The surface this nanobody covers on bacterial thymidylate kinase is a cleft, lined with helices and bordered by loops. Aromatic and aliphatic side chains sit among charged ones inside it, and one flanking loop is rich in glycine and aspartate. Every structure and outcome here comes from a computational prediction, and none has been measured in an experiment.

The target sequence: MSNHIGKLIVIEGIDGSGKATQTRILFEKLKASHLDVETIDFPQYTNNFFGRQVRRYLNGEFGDPTKVNPYLASILYAADRWESSDKIKQWLDQGKIVLLDRYYTSNLIHQGTKFSQDELEKFISWNEAMEFDTFQIPRPDLILYLHLPAAMAYDLITKRGQGHDGHDTLEHMQTAETRCQYLAAKLNWQTIECCDTTGLLPIEEIANIIWHALQPILEKNKIL

The starting nanobody: QVQLVESGGGMVQPGGSLRLSCAASGFVIKYSDVSWVRRAPGKGPEWVSSIKYKGGRILYADSVKGRFTISRDNAKNTLYLQMNSLKPEDTALYYCAKIYYDMGDLSTDWGQGTQVTVSS

This is the structural model for those sequences.
Amino acid sequence: MSNHIGKLIVIEGIDGSGKATQTRILFEKLKASHLDVETIDFPQYTNNFFGRQVRRYLNGEFGDPTKVNPYLASILYAADRWESSDKIKQWLDQGKIVLLDRYYTSNLIHQGTKFSQDELEKFISWNEAMEFDTFQIPRPDLILYLHLPAAMAYDLITKRGQGHDGHDTLEHMQTAETRCQYLAAKLNWQTIECCDTTGLLPIEEIANIIWHALQPILEKNKIL
Amino acid sequence: QVQLVESGGGMVQPGGSLRLSCAASGFVIKYSDVSWVRRAPGKGPEWVSSIKYKGGRILYADSVKGRFTISRDNAKNTLYLQMNSLKPEDTALYYCAKIYYDMGDLSTDWGQGTQVTVSS
């Protein structure tokens, strides 16, 4: 059980899953319901010192980004979250709902793709100790995983003129999807299926599913 | 701050040639996936060519294979597109793009574009 009055809600998903869109819609619906809500997306590329270092790393200023050890890369992303963590804790202490577009969960997904199964378990334990015990970032109350099959997400990306790279993008997305499904089962993330037998669900239908998924946690916020 | 500045566009007759340049700053082109993308009037973006960082693998759209050559100069941090045997269908605004993955997200930084017009 979290030790804060407010509720910390994480939204995860692969590229093309509509994560940013759904986070914005959820924020607007919560505000329209007269709830106190705040939102942050990670990495904080401009507002945080460490977020700016993430950008420099991705731009090659520290050498080849693809050769950086995943433990070292994870520390950099974790430091960015740490830098925002006092603000998040303050909001939670004020009883607010805090929506995060990505969190420590993204380290597990994207650095985790670089490990065998046995190595992954060690990495998960190590990253949780680093972020929760050492950096002391607040634990989430709910993690929503927006699941869109990688092939479908890839089609959306290619329609935008991106991802034409001999299927490297598709393979990367498939690996991330597989890792997300494993982590969701292992860590009890709540999966939101973004498609059905007829294809991609409308944006508003997905938003309604997310809204209903939040209702139990919002009702617990009223329990003393 | 990432910046991409395209140049070398212009008006050319069918069968002619142009060489586009993209001067990059704020990132190291050697460690990046870089692409040319074009937008014809009234159409969405169309991928043209890419150089993958790893292995220097080069990819072309079918519509430009054998006519266009992508290259880069790592010392000048510059991407090039040599366009030969130009056709009216190649008329478009040509953009240079930096492509990278951040936490699984495909991210793209774009230049302002340079206009290529192929007409009689």

Residues are numbered sequentially along each chain, not by an antibody scheme. In the starting model, the binder's CDR1 loop lies against target residues N59 to P65, while CDR2 reaches the target's D64, T66, D165 and D168. CDR3 enters the cleft to meet the target's Y45, Y77, R102 and H110. Each variant is built on, and compared with, the best design so far, called the parent sequence.

The first variant makes two CDR2 mutations, K52S and R57K. K52 forms salt bridges with the target's D165 and D168, and R57 pairs with D168 while hydrogen bonding to the D165 backbone. The prediction comes out about level, so the parent sequence stays. S52 hydrogen bonds to D168, and K57 only grazes that loop. These salt bridges seem dispensable, perhaps because water competes for them.

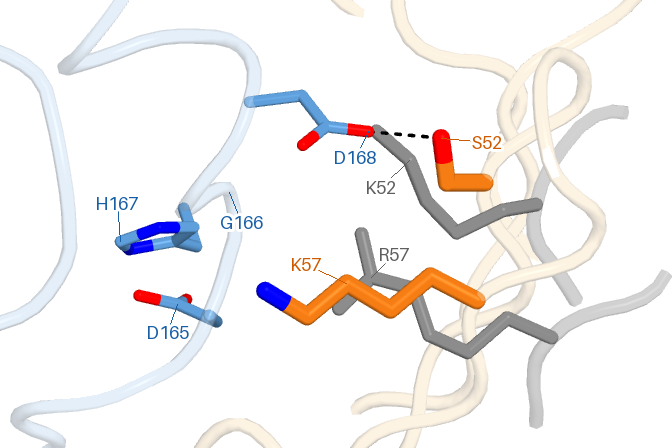
K52S and R57K beside target residues D165 to D168, with old side chains in gray, new ones in orange and the target's residues in blue. Each close-up shows one of several predicted models, with close polar atoms joined by dashes; the discussion ignores those that don't recur across predictions.

Y31W, R57T and G104T change all three loops. Y31 lies on the target's G60 and G63 to P65, R57 holds the target's D165 and D168, and the G104 backbone bonds to the target's H110. This variant comes out far behind, with no reliable placement on the target. Threonine may crowd a spot in the cleft that suits glycine, though any of the mutations could be responsible.

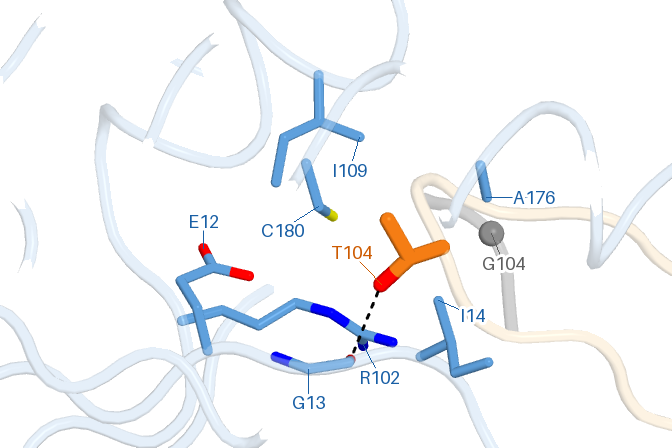
G104T among target residues including G13, I14, R102 and I109.

Next come Y101W and L106I in CDR3. Y101 hydrogen bonds to the target's T169 and rests on H172, while L106 touches the target's Q162 and bonds to D15 through its backbone. The pair is expected to make little difference and is not kept. Tryptophan gives up the hydrogen bond but reaches the target's M173, and isoleucine adds the target's I157. Small gains and losses may simply cancel.

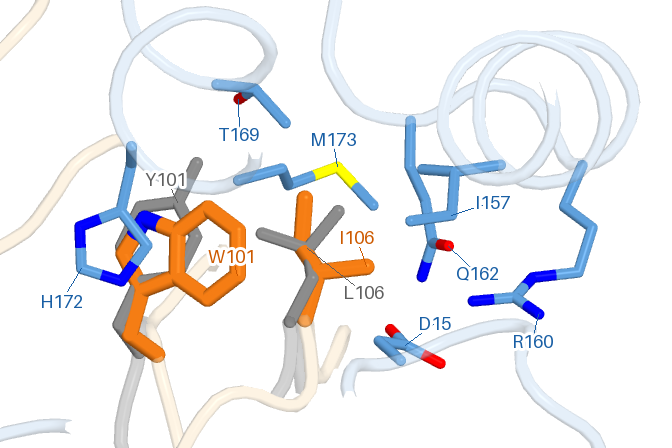
Y101W and L106I with target residues D15, I157, Q162, T169, H172 and M173.

Another variant combines R57K, M103A and L106P. R57 pairs with the target's D168, M103 nestles among the target's Y77, R102, S106 and H110, and L106 makes its backbone bond to the target's D15. Together the mutations are expected to hurt, and the model no longer settles on a binding position. Alanine would leave the pocket underfilled, and proline has no backbone NH to donate, so either is a plausible cause.

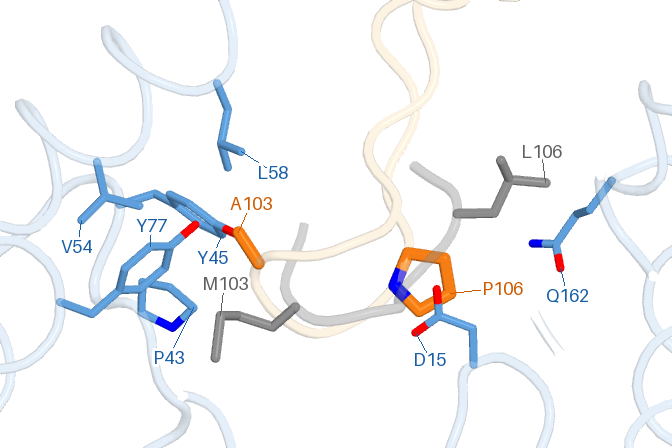
M103A and L106P near target residues D15, P43, Y77 and Q162.

Y100V, Y101F and T108Q all fall in CDR3. Y100 leans on the target's L58, while Y101 and T108 hydrogen bond to the target's T169 and Q162, respectively. The prediction puts this variant behind the parent sequence. V100 still touches L58 and Q108 bonds to the Q162 backbone, but F101 lacks the hydroxyl for T169. That may contribute, as may hydrogen bonds lost at the binder's G26 and R57.

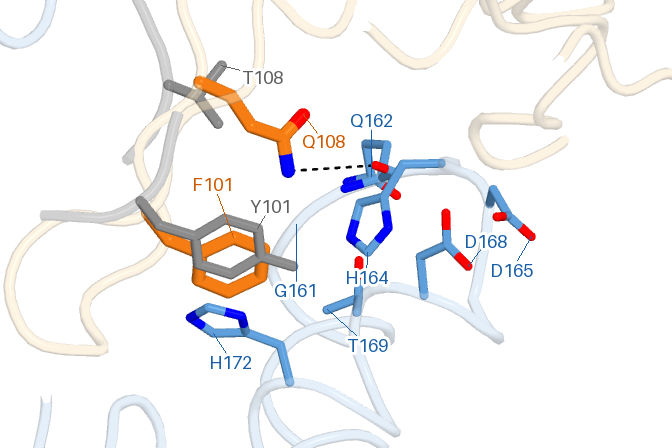
Y101F and T108Q with target residues Q162, T169 and H172.

D102W and D105Y replace two CDR3 aspartates with aromatics. The binder's D102 hydrogen bonds to the target's Y45 and Y77, and D105 forms a salt bridge with the target's R102 while sitting near its like-charged D15. The pair is expected to hurt badly, and the variant's placement is too uncertain to read contacts from. Large rings probably fit poorly where small acids satisfy polar partners.

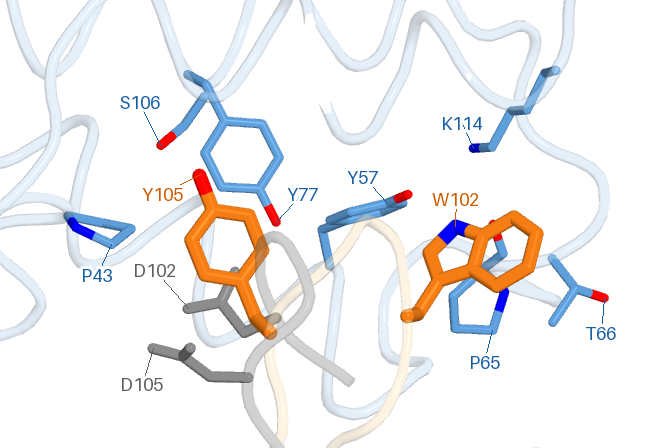
D102W and D105Y, laid onto the parent sequence's pose, with target residues including P43, Y77 and S106.

Y100F and M103L alter the binder residue resting on the target's L58 and the one in the pocket between its Y77, R102 and H110. This variant comes out ahead in the prediction and becomes the parent sequence. F100 now also touches the target's Y45 and R55. L103 reaches the target's P43 and keeps the backbone bonds to R102 and H110. Closer nonpolar packing is the likely reason, although neither mutation is tested alone.

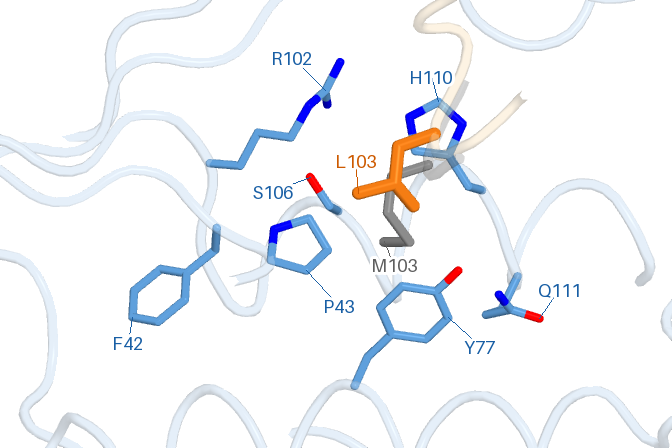
M103L surrounded by target residues P43, Y77, R102, S106 and H110.

The following variant carries Y53R, S107K and T108Y. In the current parent sequence, Y53 rests on and hydrogen bonds to the target's D64 and T66, whereas S107 and T108 make no consistent contact. The combination falls behind in the prediction. K107 meets the target's Y45 and Y108 its Q162 and G163, but R53 keeps only a touch on T66. Losing the tyrosine's interactions may outweigh those additions.

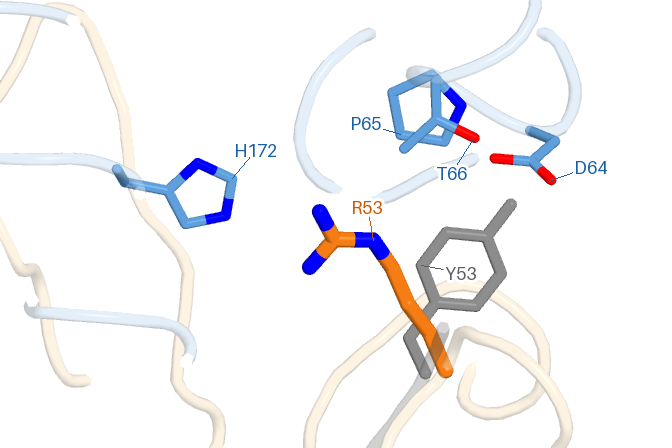
Y53R next to target residues D64, P65 and T66.

V28D and Y53T act on CDR1 and CDR2. V28 pairs backbone to backbone with the target's N59 and lies against G60, and Y53 holds the target's D64 and T66. The variant lands far behind, without a dependable modelled complex. Aspartate might be repelled by the target's nearby E61, and threonine may be too short to replace the ring.

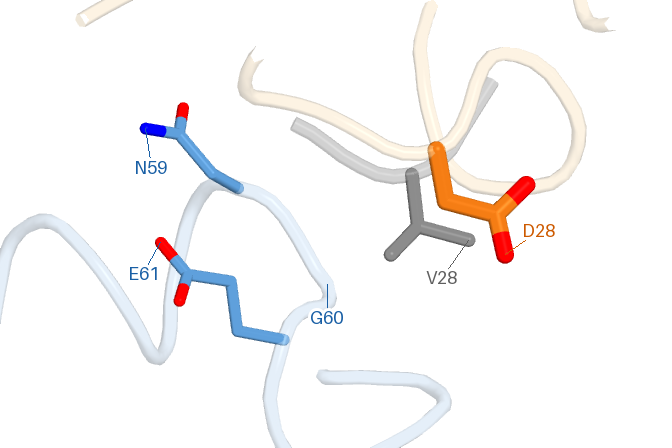
V28D beside target residues N59, G60 and E61.

Then come F27Q, D102V and L103Q. F27 touches the target's N59, D102 bonds to the target's Y45 and Y77, and L103 fills the pocket. These mutations are expected to hurt. Q27 scarcely reaches N59, and V102 cannot bond to the tyrosines. Q103 finds a hydrogen bond to the target's N107 but loses touch with the target's P43 and R102. The cleft seems to prefer the parent's arrangement of polar and nonpolar groups.

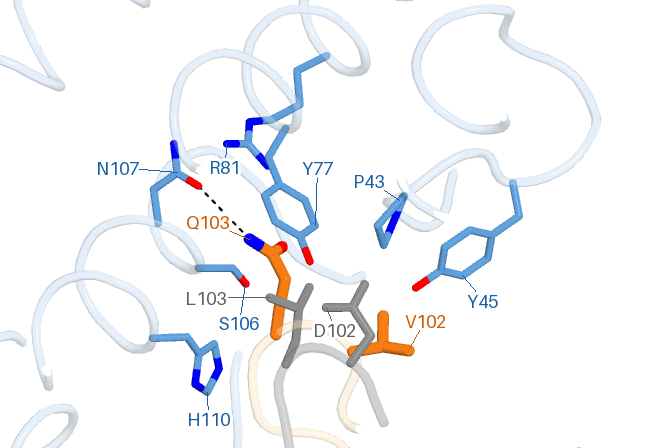
D102V and L103Q with target residues P43, Y45, Y77, N107 and H110.

K52Y and L103A change a lysine lying against the target's D165 and the binder's leucine in the pocket. The prediction places this pair behind. Y52 hydrogen bonds to the backbone of the target's H164 and D165. A103 keeps its backbone bonds but no longer packs against the target's P43, Y77 or R102, so the emptied pocket is the likelier cost.

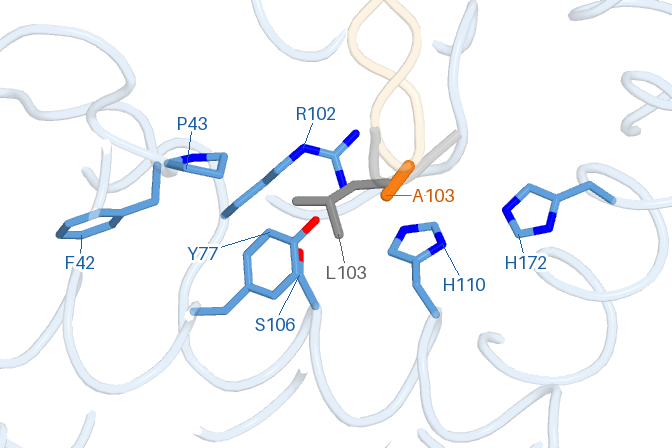
L103A amid target residues P43, Y77, R102 and H110.

V28H, F100E and D105E follow. V28 sits at the target's N59 and G60, F100 covers its Y45, R55 and L58, and D105 pairs with its R102. The set is expected to hurt a great deal, and no trustworthy pose emerges. Possible causes include putting a charge against L58 and lengthening an acid already close to the target's D15.

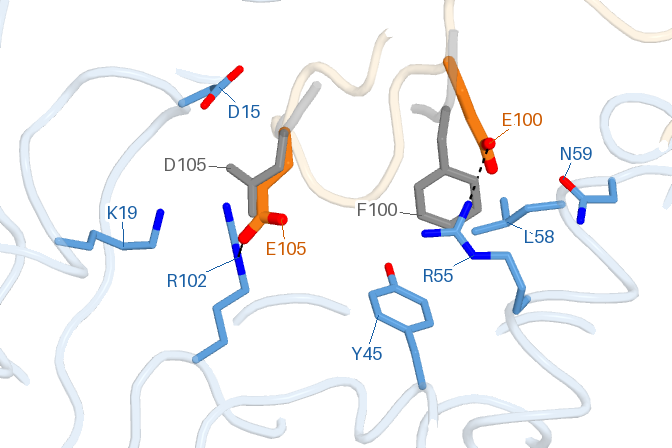
F100E and D105E with target residues D15, Y45, R55, L58 and R102.

Another variant makes F27Y, Y31I and G104F. F27 touches the target's N59, Y31 lies along its stretch from G60 to P65, and G104 just brushes its D15 and H110. This one trails far behind in the prediction and cannot be placed reliably. As with threonine, position 104 may lack room for a side chain, but both variants also change Y31, so the effects cannot be separated.

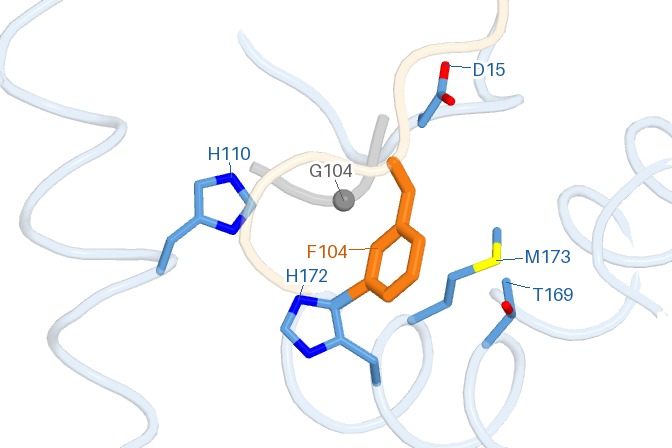
G104F near target residues D15, H110, T169, H172 and M173.

V28Y and D105Y put tyrosines in place of the valine on the target's G60 and the aspartate paired with its R102. The variant comes out far behind, although the model still places it. Y28 keeps the valine's contacts. Y105 presses against the target's D15, R102 and H110 with no salt bridge, and the binder's L103 loses some pocket contacts. This suggests the charge pair is worth more than relief from D15's repulsion.

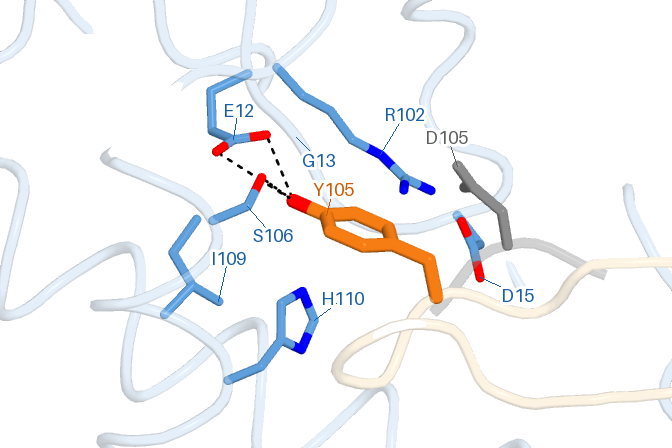
D105Y among target residues D15, R102, S106 and H110.

I29F, S107K and T108Y change three binder residues that have no consistent contact with the target. The variant comes out far ahead in the prediction and becomes the parent sequence. F29 still has no lasting hold on the target, K107 skims the target's Y45, and Y108 lies on its Q162. Elsewhere, the binder's V28 reaches the target's E61, and K54 hydrogen bonds to the target's T66. These modest changes do not explain so large a gain. S107K and T108Y fall behind when combined with Y53R, so keeping Y53, a shaping effect of F29 on CDR1, or both may matter.

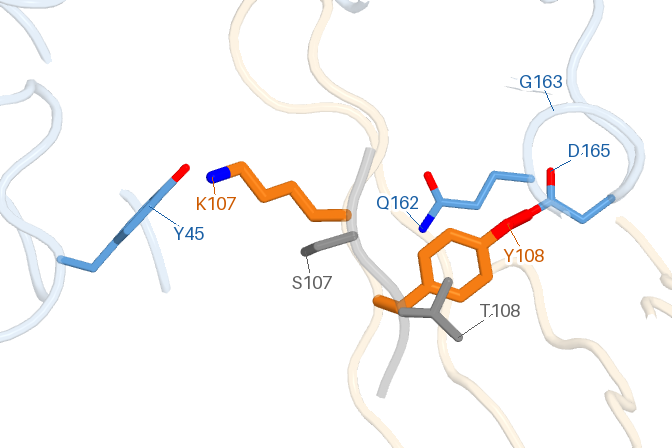
S107K and T108Y with target residues Y45, Q162, G163 and D165.

The best design overall carries I29F, Y100F, M103L, S107K and T108Y, and it comes out far ahead of the start, with a confidently predicted interface.

Its sequence: QVQLVESGGGMVQPGGSLRLSCAASGFVFKYSDVSWVRRAPGKGPEWVSSIKYKGGRILYADSVKGRFTISRDNAKNTLYLQMNSLKPEDTALYYCAKIFYDLGDLKYDWGQGTQVTVSS

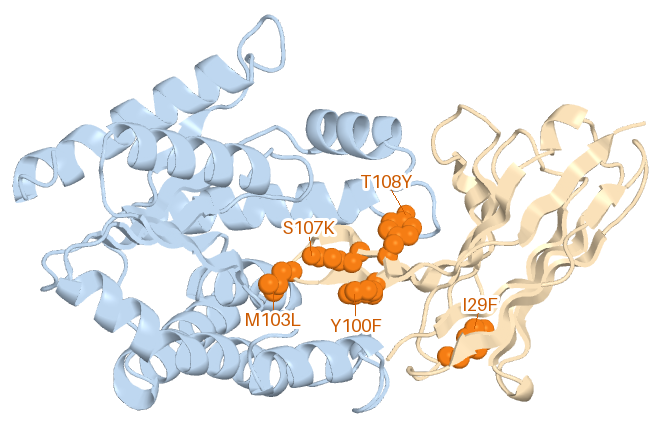
The whole final complex, with the target in pale blue, the binder in pale orange and side chains that differ from the start as orange spheres.

The predictions favor a binder whose CDR3 matches the cleft's mixed chemistry, though every preference is inferred from mutations made in groups. They favor an aromatic at binder position 100 against the target's R55 and L58, and a leucine-sized nonpolar side chain at 103. Aspartate suits 102, facing the target's Y45 and Y77, and also 105, facing its R102, with glycine kept at 104. Around the rim, they favor the binder's Y31 and Y53 near the target's D64, along with the binder's combination of F29, K107 and Y108. The CDR2 salt bridges to the target's D165 and D168 look negotiable. The changes the predictions argue against are added bulk at binder positions 102, 104 and 105, a small or polar residue at 103, proline at 106, and acids at 28 or 100.